Client: My target is protein translation factor SUI1 homolog from the Asgard group, possibly just one domain: MDPKDDTAGICPKCSLPKSVCICQSLVKEDSVVRIRMVRRRYGKKVTIIEGLNSDTDLDELTHKLKSKCACGGTLKDNRIELQGDQRIRAKSVLVKSGYDKENIRIQ

The starting minibinder is: SSEEREEIEEIIDEMWDAAERFFNSIVDEVEEEGLEDEEEVRRIIFELRQMYWSMIEEIVEALD

Here is the predicted structure of the unmutated complex.
Amino acid sequence: MDPKDDTAGICPKCSLPKSVCICQSLVKEDSVVRIRMVRRRYGKKVTIIEGLNSDTDLDELTHKLKSKCACGGTLKDNRIELQGDQRIRAKSVLVKSGYDKENIRIQ
Amino acid sequence: SSEEREEIEEIIDEMWDAAERFFNSIVDEVEEEGLEDEEEVRRIIFELRQMYWSMIEEIVEALD
Repeated sequence: MDPKDDTAGICPKCSLPKSVCICQSLVKEDSVVRIRMVRRRYGKKVTIIEGLNSDTDLDELTHKLKSKCACGGTLKDNRIELQGDQRIRAKSVLVKSGYDKENIRIQ
Repeated sequence: SSEEREEIEEIIDEMWDAAERFFNSIVDEVEEEGLEDEEEVRRIIFELRQMYWSMIEEIVEALD
């Protein structure tokens, strides 16, 4: 881990150095985002993204995921469902959207 | 028959797997190419995926 270069920046939301920014700490309880694949009836695969908190614009994130994966999906109870096994691309989209890759687990 | 249903279910499982490989590889190629109208191509891929998904779901519903 080398946080020095990444933590020297200024958070655009709160104008604090990233090393003291609390925007990310608002997800400090069980904040690991999980991206897992589940099989539904007749072997249908869906990707479930969970562990997202209500401070995130989940509707916007869902639209971004569907667009980048070119797949269907829905948002239910703070969980995002995507058609098919989208685990890898979904993680990439989350990282590009500001999520810390160390807090994303693919299952 | 029970044996025929089992064979059809296996085919359906293969159809899901084939669709995943097909559409994911197309999306990968679109990202790699950096197309000028990438957003429209992604929308077309999404619509094709929806048609495929719906077709399989109709087959599954007929089995019920």

Where do they meet?

Consultant: The binder's two helices cover target strand and loop residues R39 to K45, the K68 to G72 stretch, Q83 to Q86, and helical R89. Nothing here is measured in a lab: the structures and every outcome come from a prediction model. Each round is compared with the parent, the best design so far.

Client: What does V27P do in the first helix?

Consultant: It makes the design less likely to bind, by the model. Valine rests against target R89, which proline only grazes, and the binder's L63 and D64 lose target Y42. Proline may distort the helix.

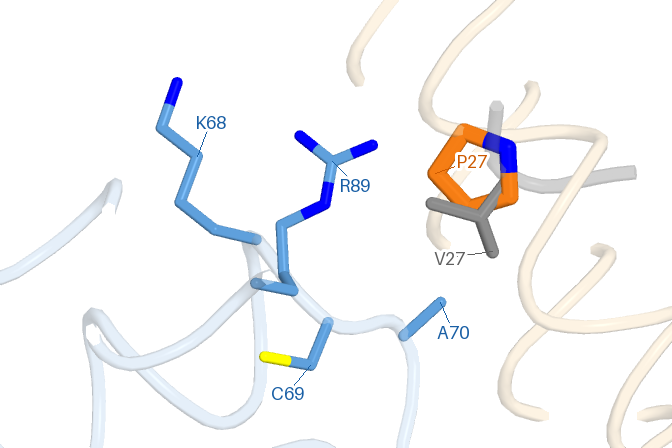
V27P near target K68, A70 and R89, with the old side chain gray, the new one orange and target residues blue. Each close-up shows one of several predicted models, with close polar atoms joined by dashes; the description keeps to bonds found in a majority of the models.

Client: And D17A, in the same helix?

Consultant: The predicted chance of binding stays about level. The salt bridge to target K45 goes, while binder D13 gains one to target R39, perhaps compensating.

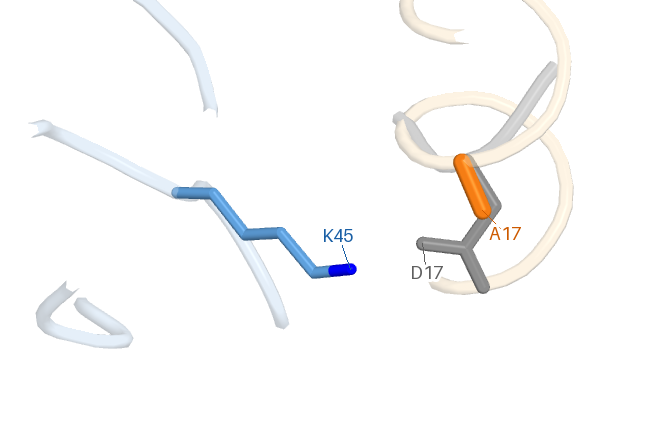
D17A beside target K45.

Client: What about D17E?

Consultant: Binding is about as likely as before, by the model. The longer acid reaches both K45 and R39 on the target, but the extra salt bridge brings no evident benefit.

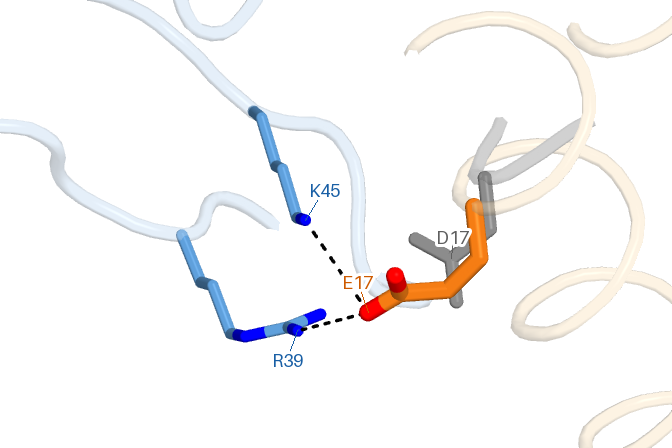
D17E with target R39 and K45.

Client: How does I45L fare in the second helix?

Consultant: The model finds it less likely to bind. Isoleucine sits against target A70, whereas leucine hardly reaches it. The two are the same size, so shape probably matters here.

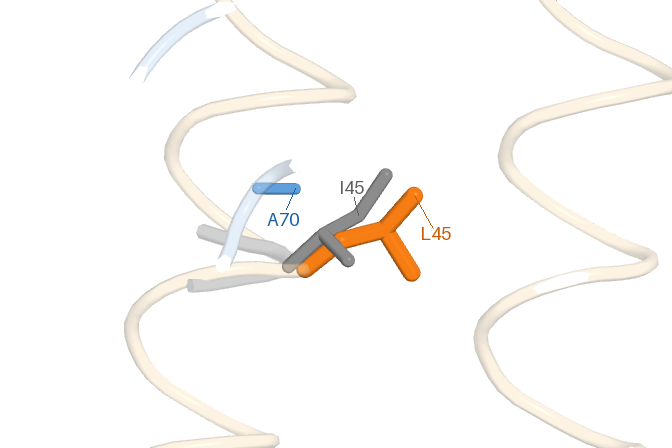
I45L next to target A70.

Client: And its neighbor, F46A?

Consultant: The predicted odds hardly move. Phenylalanine covers target A70, C71 and G72, and alanine still meets the first two, so the ring seems dispensable.

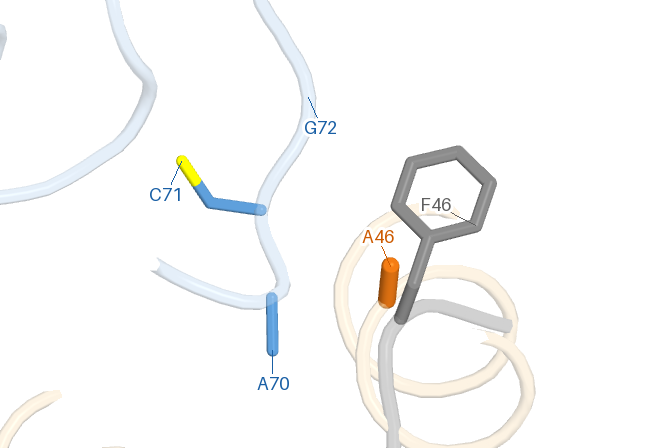
F46A with target A70, C71 and G72.

Client: What happens with R49L?

Consultant: It is far less likely to bind, by the model, which cannot place it reliably. Arginine lies against target C71 and hydrogen-bonds to the backbone of A70. Leucine's side chain cannot make that bond, a plausible cause.

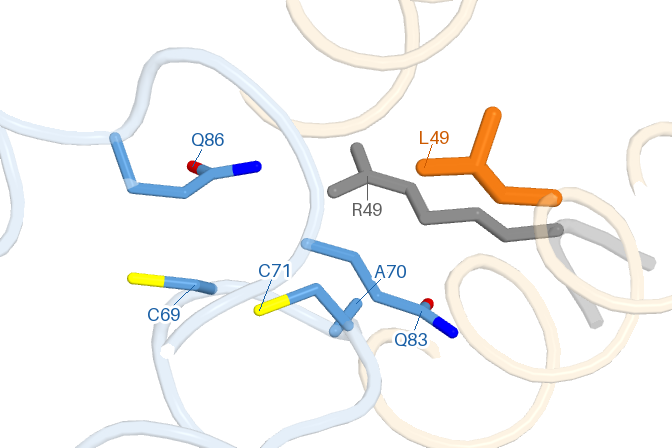
R49L laid onto the parent's pose, near target A70, C71 and Q83.

Client: And E57W, farther along that helix?

Consultant: Predicted binding becomes much less likely, with no dependable pose. Glutamate forms a salt bridge with target K44. Losing the charge, adding a bulky ring, or both could be responsible.

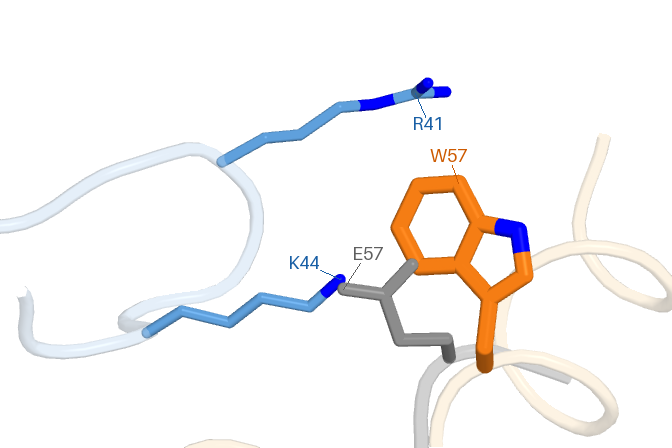
E57W near target R41 and K44.

Client: How about R49N+Q50E?

Consultant: The pair is about as likely to bind as the parent, by the model. Asparagine keeps the hydrogen bond to target A70's backbone, while position 50 trades its bond to target Q83 for one to G72's backbone. This suggests that hydrogen bonding matters more than positive charge at 49, though the mutations could offset each other.

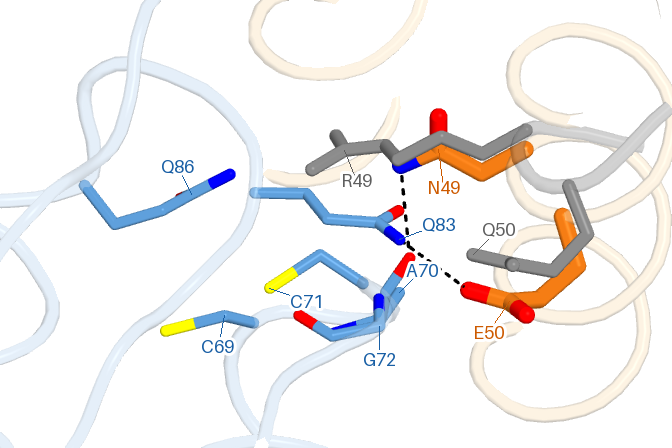
R49N+Q50E with target A70, G72 and Q83.

Client: What does Q50M do?

Consultant: It leaves the design less likely to bind in the prediction. Glutamine's hydrogen bond to target Q83 disappears, and methionine merely brushes G72 and Q83. This spot seems to prefer a polar tip.

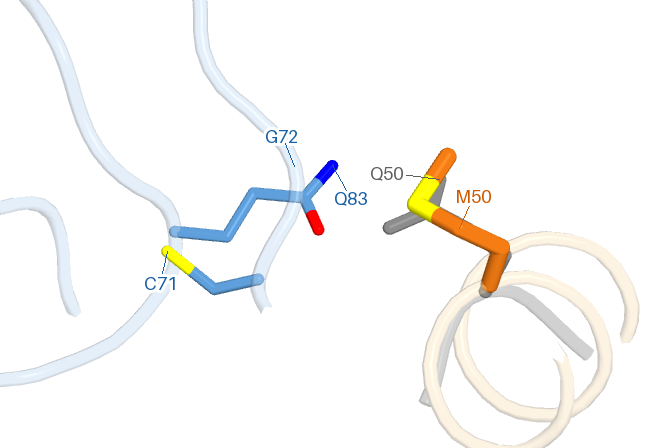
Q50M near target G72 and Q83.

Client: And E20D, in the first helix?

Consultant: That design is more likely to bind, by the model, and becomes the parent. Glutamate simply leans on target D85, whereas the shorter aspartate hydrogen-bonds to its backbone and contacts G84, apparently fitting this loop better. Binder D13 and D17 also gain salt bridges to target R39.

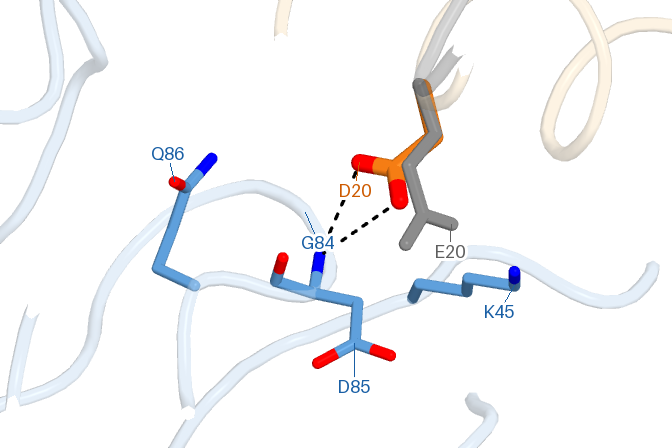
E20D with target G84, D85 and Q86.

Client: What about V60E, late in the second helix?

Consultant: The model rates it more likely to bind, so it joins E20D in the parent. Both side chains lie against target Y42. Binder R49 gains a hydrogen bond to target C69's backbone, but R5 and W16 lose theirs to Y42, and D20 loses target G84. An acid may suit the nearby target R41 and K44, though the contacts don't clearly explain the gain.

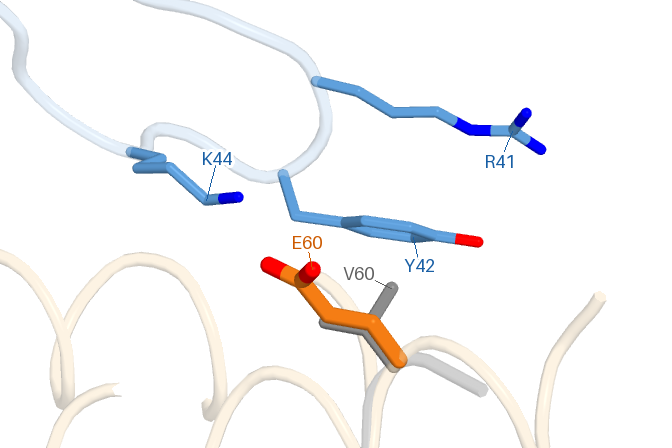
V60E with target R41, Y42 and K44.

Client: And N24E+E60F, one in each helix?

Consultant: Together they make binding far less likely, by the model, and the pose is uncertain. In the parent, N24 hydrogen-bonds to target Q86 and the backbone of D85, while E60 touches Y42. A new acid might repel D85, or a ring might crowd Y42, but the effects cannot be separated.

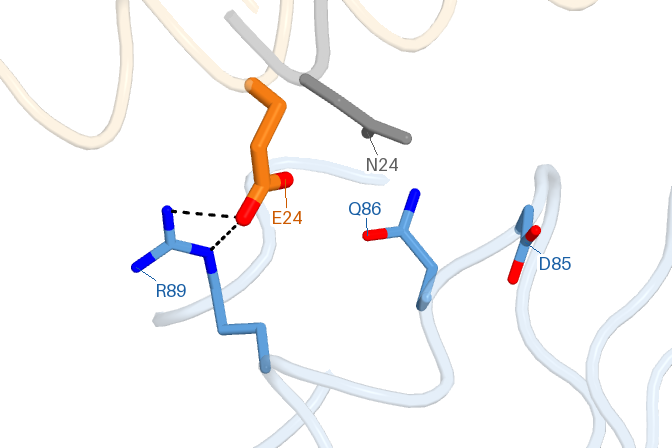
N24E near target D85, Q86 and R89.

Client: How does E9L+F46T do?

Consultant: It is predicted to be much less likely to bind. Leucine still meets target Y42, and threonine still meets A70 and C71. Binder I12 loses target Y42, and Q50 exchanges its bond to target Q83 for contact with G72. Those shifts hardly explain so large a drop, and neither mutation can be singled out.

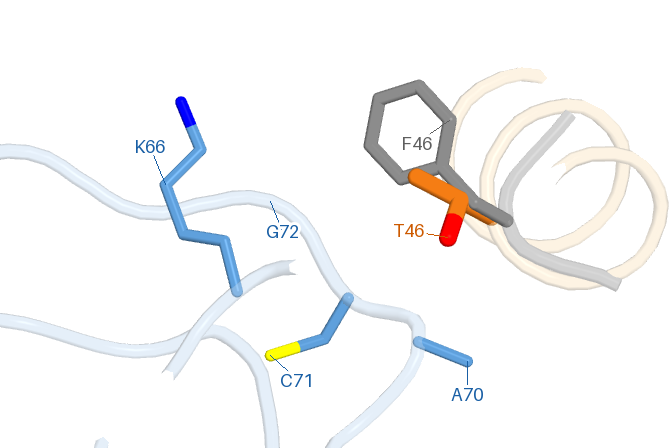
F46T with target A70, C71 and G72.

Client: And E9A+R42K?

Consultant: By the model, this pair is more likely to bind, and both enter the parent. Alanine keeps contact with target Y42. Lysine, like arginine, touches target K68 and hydrogen-bonds to its backbone, but it also reaches A70 and avoids arginine's close approach to the positive target R89. Less repulsion may help, although the credit could belong to either mutation.

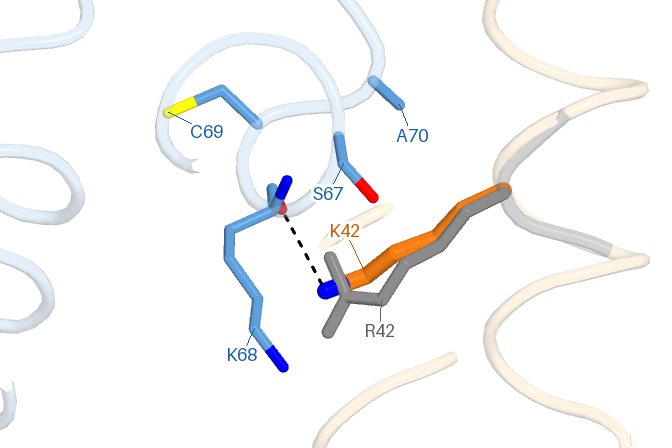
R42K with target K68, C69 and A70.

Client: What does Q50V do on this parent?

Consultant: The modelled likelihood of binding falls. Valine scarcely reaches target G72 and Q83, and two hydrogen bonds vanish: position 50's to Q83 and binder R49's to target A70. New contacts elsewhere, including a salt bridge from binder E60 to target K44, don't make up for it. As with methionine, losing the polar tip seems costly.

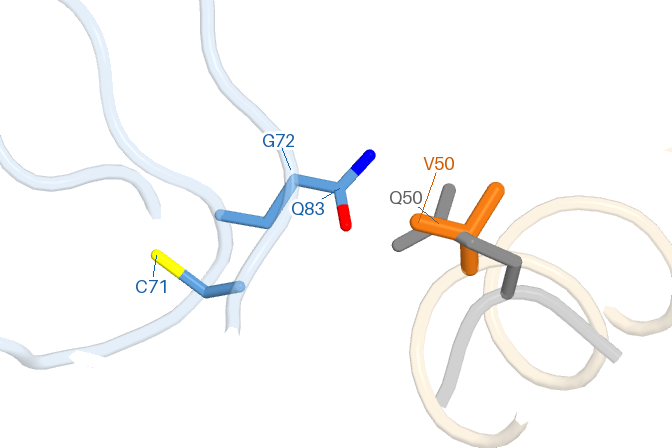
Q50V near target G72 and Q83.

Client: And I26A, in the first helix?

Consultant: It is neither more nor less likely to bind, by the model. Neither side chain has a steady contact with the target, which may be why.

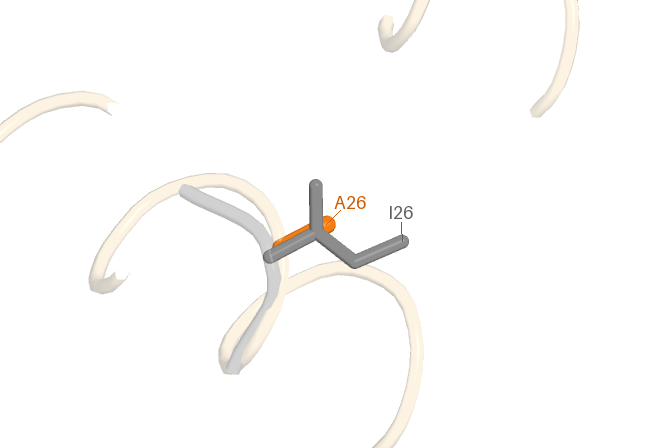
I26A, with no target residue close enough to draw.

Client: What about D28A+L63V?

Consultant: The predicted chance of binding is much the same. Alanine gives up the salt bridge to target R89, and valine nearly loses target Y42. Other binder residues may cover for them, with E31 at R89 and D13 newly touching Y42.

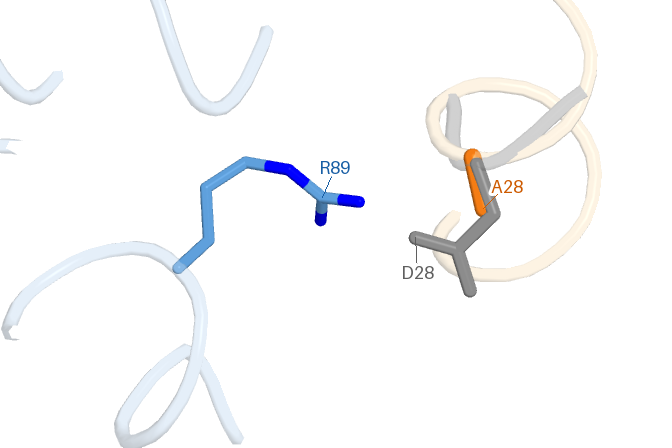
D28A beside target R89.

Client: And D13E, early in the first helix?

Consultant: The model finds binding about equally likely. Both acids only skim target R39, Y42 and G43. Binder W16 loses contact with target G43, and D17 its salt bridge to target K45, at no clear cost.

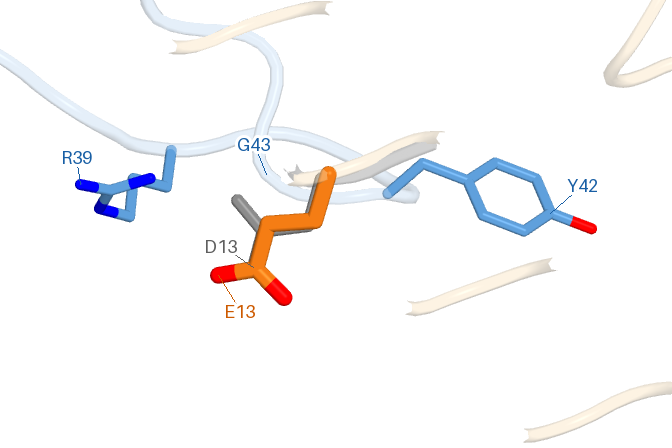
D13E near target R39, Y42 and G43.

Client: Which design is best overall?

Consultant: The one carrying E9A+E20D+R42K+V60E. It has a confidently predicted interface and is far more likely to bind than the start, by the model.

Its sequence is: SSEEREEIAEIIDEMWDAADRFFNSIVDEVEEEGLEDEEEVKRIIFELRQMYWSMIEEIEEALD

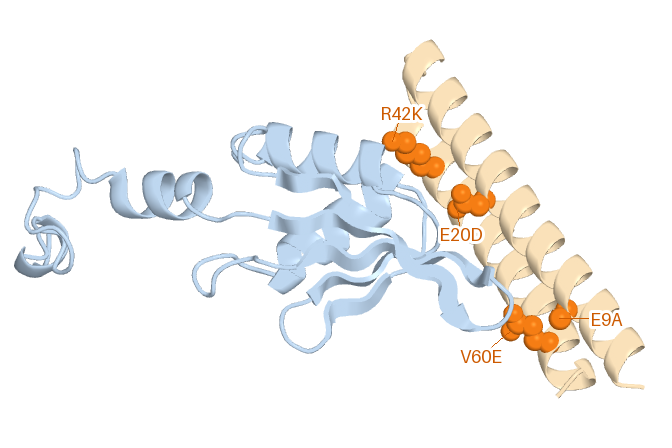
The whole final complex, with the target pale blue, the binder pale orange and side chains that differ from the start as orange spheres.

Client: So what does this target want from a binder?

Consultant: The predictions favor polar side chains that hydrogen-bond to its exposed backbone: aspartate at binder position 20 and asparagine at 24 for target D85, lysine at 42 for K68, and arginine, or possibly asparagine, at 49 for A70. Glutamine at 50 suits target Q83, and glutamate at 57 suits K44.

Around those bonds they favor close fit, with binder I45 against target A70, V27 against R89, and A9, I12, W16 and E60 around Y42. Binder W53 lies against target K44 and Q83, though it is never varied. Positions 13, 17, 26, 28 and 63 look more forgiving, and 46 tolerates alanine.

They argue against proline at 27, leucine at 45, and hydrophobic replacements at 49, 50 and 57. The pairs N24E+E60F and E9L+F46T are also best avoided, with the cause in each unresolved.